Nanobody variants against the LexA repressor of Longispora

Target, LexA (possibly a single domain of it): MIELLTDTRREVLATIAGYTRSHGYPPSLREVAASTGLSTTTTDYHLRRLANGGYVRRDYGRSRSLVLTDLGSAVAL

Starting nanobody: QVQLQESGGGLVQAGGSLRLSCAASGSVFSIGDMGWYRQAPGKEREFVATIDIDGSTAYADSVKGRFTISRDNAKNTVYLQMNSLKPEDTAVYYCAVNLIDGGRSGFNPDYWGQGTQVTVSS

A model of the two together, with the target as the first chain:
Amino acid sequence: MIELLTDTRREVLATIAGYTRSHGYPPSLREVAASTGLSTTTTDYHLRRLANGGYVRRDYGRSRSLVLTDLGSAVAL
Amino acid sequence: QVQLQESGGGLVQAGGSLRLSCAASGSVFSIGDMGWYRQAPGKEREFVATIDIDGSTAYADSVKGRFTISRDNAKNTVYLQMNSLKPEDTAVYYCAVNLIDGGRSGFNPDYWGQGTQVTVSS
Repeated sequence: MIELLTDTRREVLATIAGYTRSHGYPPSLREVAASTGLSTTTTDYHLRRLANGGYVRRDYGRSRSLVLTDLGSAVAL
Repeated sequence: QVQLQESGGGLVQAGGSLRLSCAASGSVFSIGDMGWYRQAPGKEREFVATIDIDGSTAYADSVKGRFTISRDNAKNTVYLQMNSLKPEDTAVYYCAVNLIDGGRSGFNPDYWGQGTQVTVSS
């Protein structure tokens, strides 16, 4: 089964793409949460769902490791 | 561990409506996404609708505009309002949830209900 994207998760992907484009490096979890108006716990949940769906890669042991996959980039526009 | 109990299925004529309910019990504070899937005889189970903890939704194209998912977090219950039902909506409907800190097994829901039959006669 394939998870379908909700509007909130589309916004999370767009935030990652926009931040990375503007700064040349990915946002932290806290920066994504701040930009989307979500708690860090809720944001982390959405990122896990997105990672399990193949839209995002992340390394939990490294800061600023949020990278959009080709699929995630296509959704983010 | 979470237990899911669906209700509201039944037999309805084409063009009719049904409202499915699914109540979650157990470790309900851990629930993230809640959703509905369906499986017709001889077919693969397919996604119908999902609603996240913020109330944001997604629908399969085949049900958009006819089905509405909602949730009542106080009751840990998810609903599926099915309007303008068609014979091709005939299936067993399953409630499913993901935990906020659930497994790493890809896209699959963490828990499934037993299913409720919806039959739409022409």

Residues are numbered sequentially along each chain, without an antibody numbering scheme. No experiments lie behind this account: all structures and binding outcomes are predictions.

The site on LexA comprised the N-terminal loop (Met1 to Thr6), the helical stretch Asp7 to Arg9, and the helical residues Thr42, Tyr45, His46, Arg48, Arg49, Asn52 and Gly53. In the starting model, the binder's CDR1 reached target Arg9, Tyr45 and Arg49. CDR2 lay along target Leu4, Thr6 to Thr8, Thr42 and His46, while CDR3 met target Met1, Tyr45, Arg48, Arg49 and Gly53. The binder's framework residue Phe47 rested on target Leu4.

1. The binder carrying D52E and F107R was predicted to roughly match the starting design in binding. In CDR2, Asp52 had hydrogen-bonded to target Thr6 and touched His46, and in CDR3, Phe107 had rested on target Met1 and Gly53. Glutamate lengthened the acid and arginine replaced a ring with a charge, but the variant could not be placed reliably, leaving the tie unexplained. The starting design was kept.

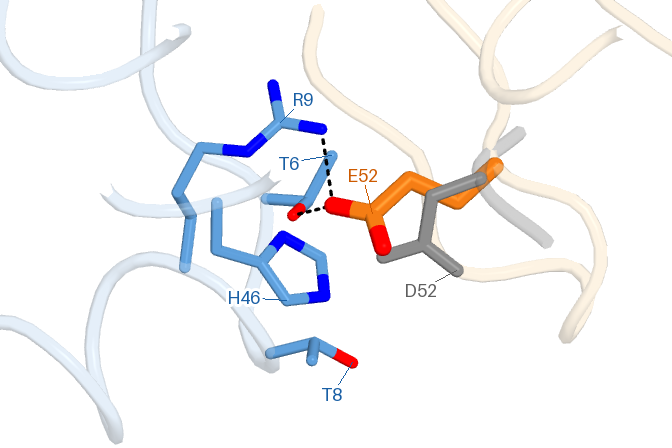
D52E near target Thr6, Arg9 and His46, with the old side chain gray, the new one orange and target residues blue. Dashes in these pictures mark polar contacts in a single prediction; the text follows the consensus of the predictions, so the two can differ.

2. The G32R, D52G variant's predicted grip on the target was looser than before. Gly32 in CDR1 had only grazed target Tyr45. No dependable pose emerged, but arginine may have been unwelcome near the target's own arginines, and glycine left no side chain to bond with target Thr6.

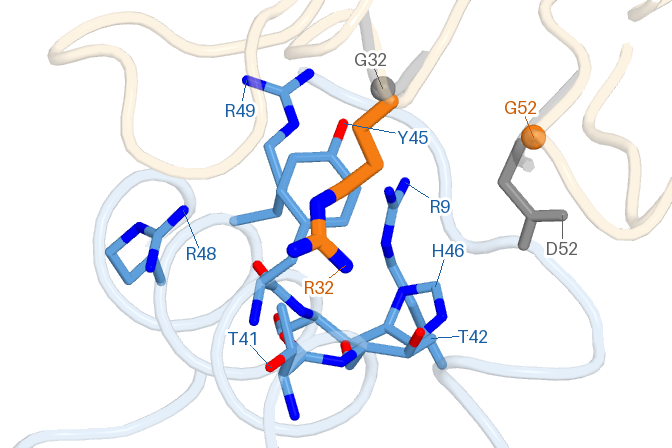
G32R and D52G overlaid on the earlier pose, with target Arg9, Tyr45, His46 and Arg49.

3. Modeling suggested that, with D33E and D54H, the binder lost affinity. Asp33 in CDR1 had formed salt bridges with target Arg9 and Arg49 and hydrogen bonds with Tyr45, while Asp54 in CDR2 had hydrogen-bonded to target His46. The new contacts were uncertain. A longer acid might have overshot the arginines, or histidine might have been a poorer partner for the target's histidine.

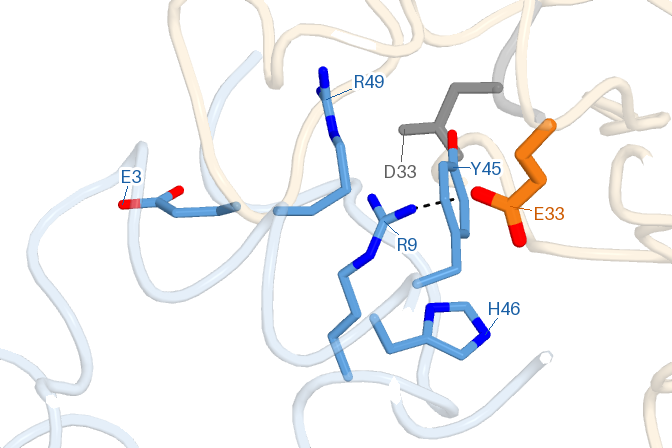
D33E with target Arg9, Tyr45, His46 and Arg49.

4. Incorporating D52W and R104H was expected to reduce affinity. Arg104 in CDR3 had scarcely reached target Asn52, whereas the binder's Asp52 had sat against target Thr6 and His46. A bulky indole in that spot was a plausible cause, though the variant's placement was too doubtful to confirm it.

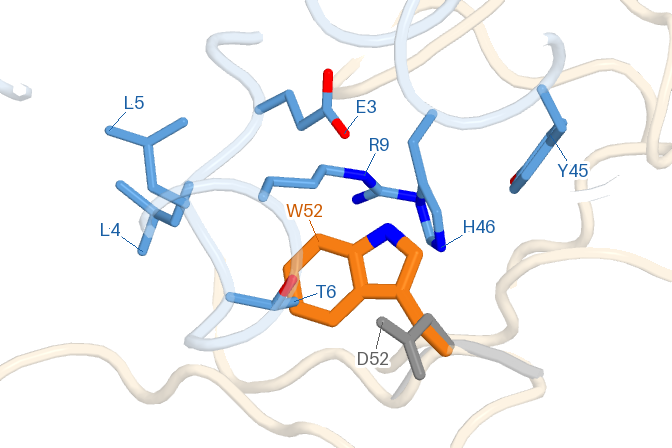
D52W overlaid on the earlier pose, with target Thr6, Arg9, Tyr45 and His46.

5. Checked in silico, D54I with F107I looked like a downgrade. Isoleucine could not reproduce the hydrogen bond from the binder's Asp54 to target His46, and it may have covered target Met1 and Gly53 less well than Phe107 had. Without a trustworthy pose, both remained conjectures.

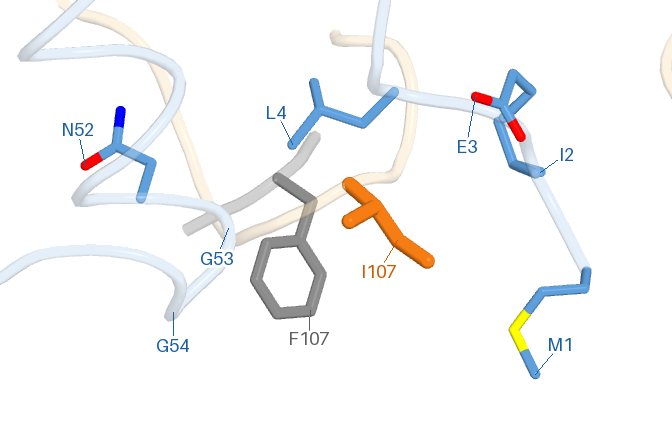
F107I near target Met1, Asn52 and Gly53.

6. If tested, D33Y with I100D was expected to come out behind the best design so far. Tyrosine removed the charge that had paired with target Arg9 and Arg49. Aspartate replaced Ile100, the CDR3 side chain lying against target Tyr45. Either loss could have mattered, and the model did not settle on an arrangement.

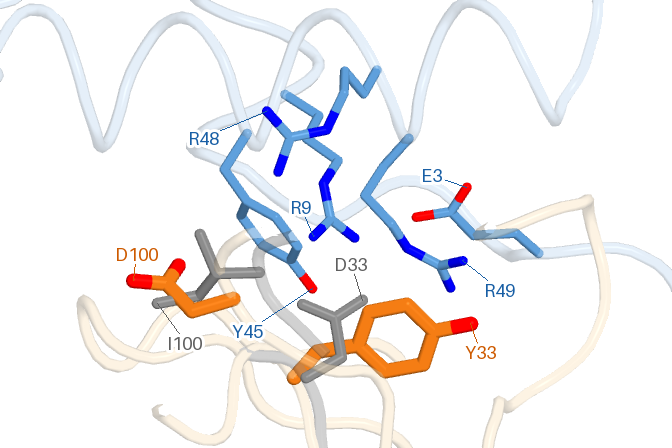
D33Y and I100D overlaid on the earlier pose, with target Arg9, Tyr45, Arg48 and Arg49.

7. The binder carrying D52W and D54V was predicted to underperform the best design so far. Both CDR2 acids became hydrophobic, giving up the groups that had bonded to target Thr6 and His46. The pose was unresolved, but greasy side chains seemed a poor match for this polar patch.

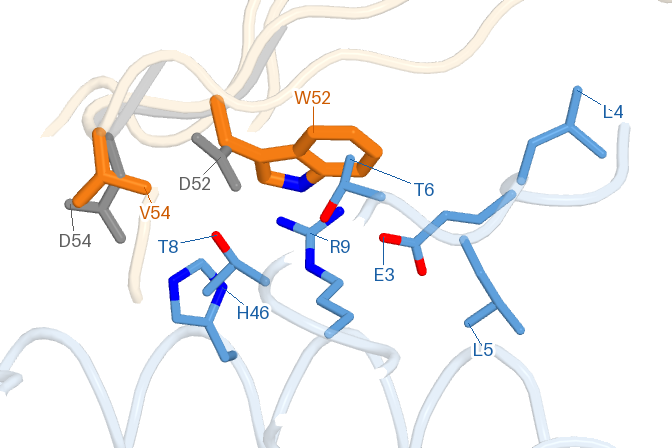
D52W and D54V overlaid on the earlier pose, with target Thr6, Thr8, Arg9 and His46.

8. With A58Y and L99Q, the modeled grip on the target loosened. Ala58 in CDR2 had nestled against target Leu4 and Thr6, while Leu99 in CDR3 had only brushed target Tyr45. Tyrosine may have been too large for the alanine's space, although no reliable geometry showed a clash.

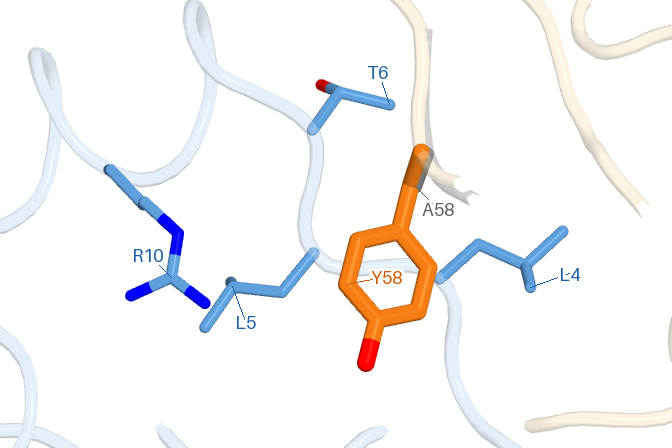
A58Y with target Leu4, Leu5, Thr6 and Arg10.

9. Modeling suggested that, upon D54E and A58S, the binder lost affinity. Both substitutions were mild, and the new contacts could not be determined. The longer acid may have missed target His46, or the serine hydroxyl may have suited target Leu4 less well than a methyl group.

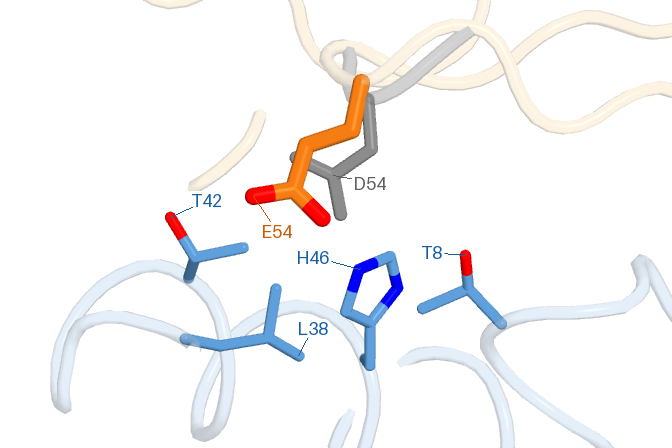
D54E overlaid on the earlier pose, with target Thr8, Thr42 and His46.

10. Introducing D54L and F107R was predicted to reduce affinity. Leucine had no way to hydrogen-bond with target His46, and arginine replaced the ring beside target Met1. The pose was again uncertain. F107R had also been part of the tie in variant 1, which cast some suspicion on D54L. The starting design remained the best so far.

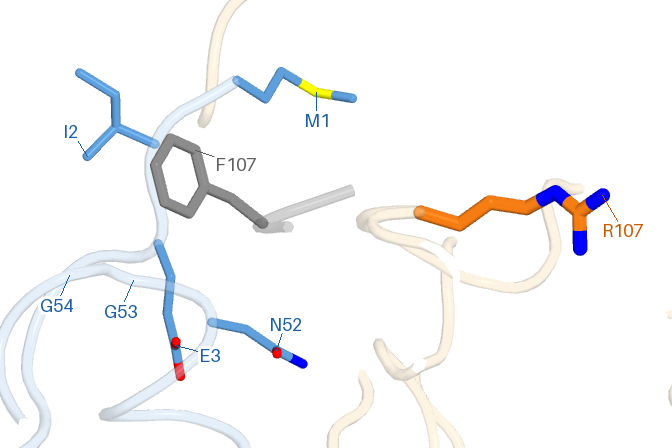
F107R overlaid on the earlier pose, with target Met1, Glu3 and Gly53.

11. Checked in silico, G106D with F107R looked like an upgrade. Gly106 in CDR3 had hardly met target Asn52, but Asp106 formed a salt bridge with target Arg49 and touched Leu4. Arg107 kept the contact with target Met1 and gave up Gly53. The binder's backbone also gained hydrogen bonds, from Gly102 to target Asn52 and from Arg104 to target Arg49 and Asn52. An extra acid on this basic surface plausibly anchored the loop, though neither substitution was tried alone. Both were carried forward.

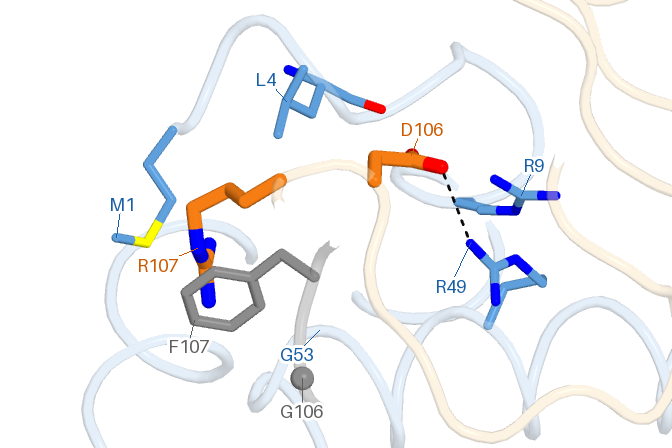
G106D and F107R with target Met1, Leu4, Arg9 and Arg49, the old binder overlaid on the new pose.

12. If tested, G32L with D101P was expected to come out far behind the best design so far. The binder's Gly32 and Asp101 had been only marginally in contact with target Tyr45 and Arg48, respectively, so lost contacts did not explain the drop. No credible pose was obtained. Leucine may have crowded CDR1, or proline may have distorted CDR3.

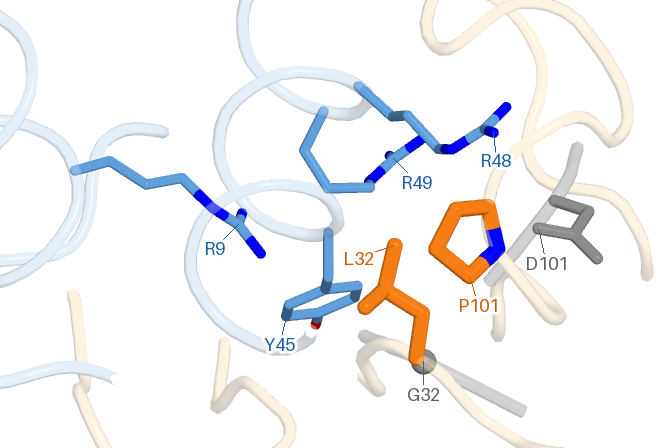
G32L and D101P overlaid on the earlier pose, with target Tyr45, Arg48 and Arg49.

13. The binder carrying D33E and R107W was predicted to underperform the best design so far. Tryptophan put an uncharged ring where Arg107 had met target Met1, and the new contacts were unclear. As in variant 3, lengthening the binder's Asp33 may have disturbed its bonds to target Arg9, Arg49 and Tyr45.

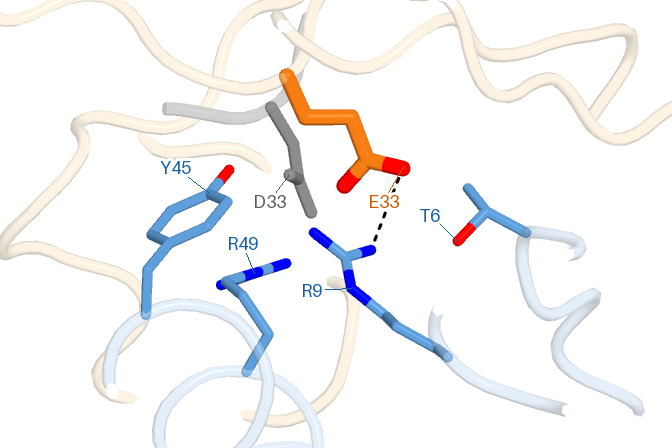
D33E with target Thr6, Arg9, Tyr45 and Arg49.

14. The Y59K, G103S variant's computed grip was tighter than before. Position 59 in CDR2 only skimmed target Glu3, and position 103 in CDR3 only skimmed target Asn52, both before and after. The contacts therefore did not explain the gain. Longer-range attraction between the lysine and target Glu3, or a less flexible CDR3, were possibilities. Both substitutions were kept.

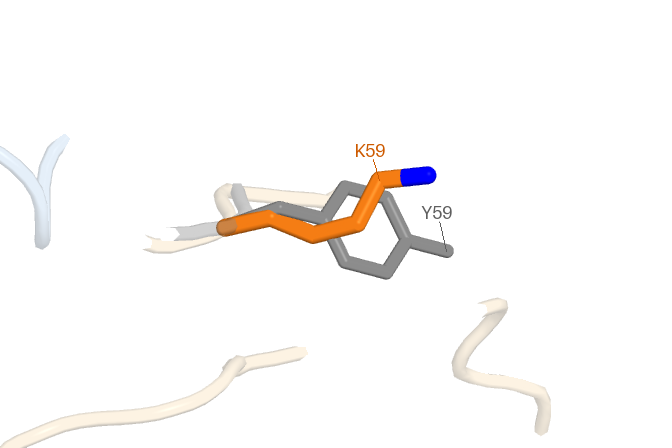
Y59K, with no target residue close enough to be drawn.

15. Modeling suggested that, upon N98Y and R104Y, the binder lost affinity. In CDR3, Tyr98 still lay against target Arg49 but lacked the hydrogen bond Asn98 had made. Tyr104 drifted to the fringe of target Arg49 and Asn52, losing both backbone hydrogen bonds. The binder's Asp101 gained a salt bridge with target Arg48, which apparently did not compensate, and the variant was set aside.

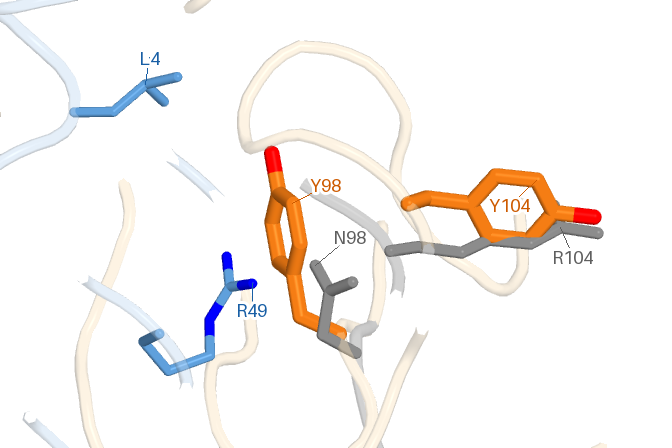
N98Y and R104Y with target Leu4 and Arg49.

16. Incorporating D52K and G102Q was predicted to reduce affinity sharply. The binder's Asp52 had bonded to target Thr6 and touched Tyr45 and His46, and the Gly102 backbone had bonded to target Asn52. The variant's pose was indeterminate. Reversing a charge near target Arg9 could have caused repulsion, and glutamine could have strained a turn that relied on glycine.

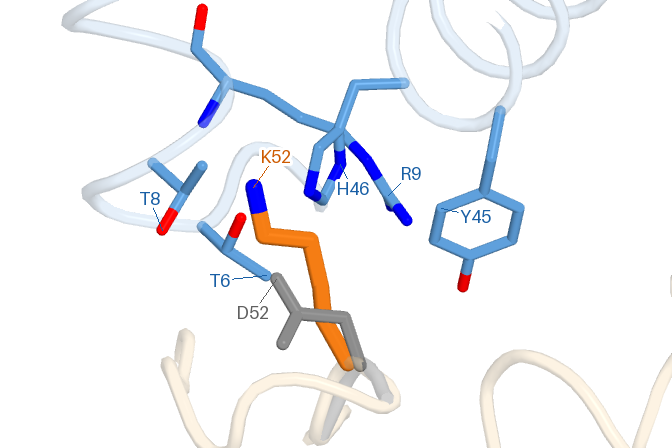
D52K overlaid on the earlier pose, with target Thr6, Arg9, Tyr45 and His46.

17. Checked in silico, S56E with S103T looked like a large upgrade. In CDR2, Glu56 kept the serine's hydrogen bonds to target Thr8 and to the backbone of Asp7 and Thr8, and added packing on Thr6 and Thr8. An acid suits the exposed backbone amides at a helix start, which may have outweighed its closeness to target Asp7. Thr103 stayed peripheral to target Asn52. Elsewhere, the binder's Phe47 reached target Ile2 and its Asp101 formed a salt bridge with target Arg48. However, its Asp52 lost contact with target Thr6 and His46, and its Asp106 came near the like charge of target Glu3. With so much shifting, neither substitution could take sole credit, and both were kept.

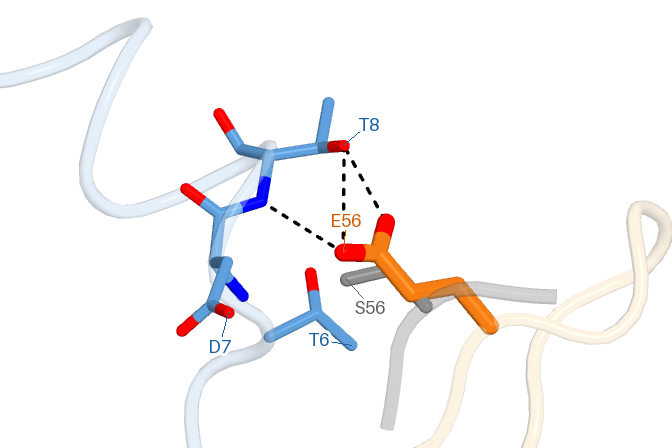
S56E with target Thr6, Asp7 and Thr8.

Variant 17 was the best design overall, carrying S56E, Y59K, G103T, G106D and F107R. It was predicted to bind far better than the start, and its interface was modeled with confidence.

Final nanobody: QVQLQESGGGLVQAGGSLRLSCAASGSVFSIGDMGWYRQAPGKEREFVATIDIDGETAKADSVKGRFTISRDNAKNTVYLQMNSLKPEDTAVYYCAVNLIDGTRSDRNPDYWGQGTQVTVSS

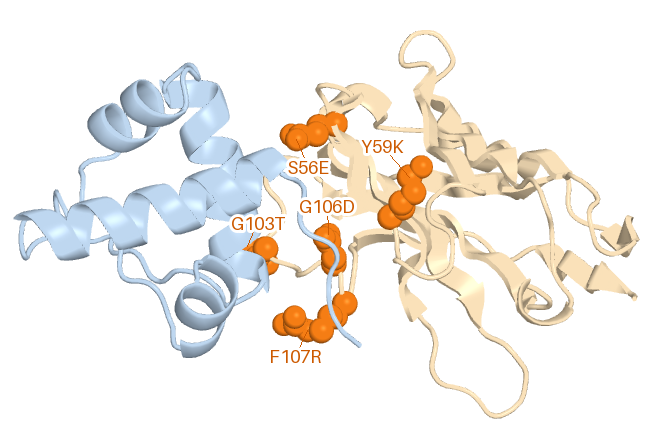
The final complex, with the target pale blue, the binder pale orange and side chains that differ from the start as orange spheres.

For this target, the predictions favored acids facing the arginines: the binder's Asp33 against target Arg9 and Arg49, Asp106 against Arg49, and Asp101 against Arg48. They also favored Glu56 at the start of the target helix bearing Asp7 and Thr8. The binder's Arg107 supplied the opposite charge, bridging to target Glu3 in the final model while touching Met1 and bonding to the Gly53 backbone.

Packing came from the binder's Phe47 along target Met1 to Leu4, compact Thr50 and Ala58 on target Leu4, and Ile53 and Ile100 on target Tyr45. In CDR3, Asn98 lay on target Arg49, and the backbone at 100, 102 and 104 bonded to target Arg48, Asn52 and Arg49, respectively, so the loop's shape appeared worth preserving.

The predictions argued against lengthening or neutralizing the binder's Asp33, enlarging Gly32 or Ala58, and placing tyrosines at 98 and 104. They also disfavored replacing Asp54 or removing the acid at 52, although neither was a main contact in the final model. The steepest predicted losses came with G32L plus D101P and D52K plus G102Q. Because every variant paired two substitutions, and most had uncertain poses, these cautions apply more firmly to the pairs than to any single position.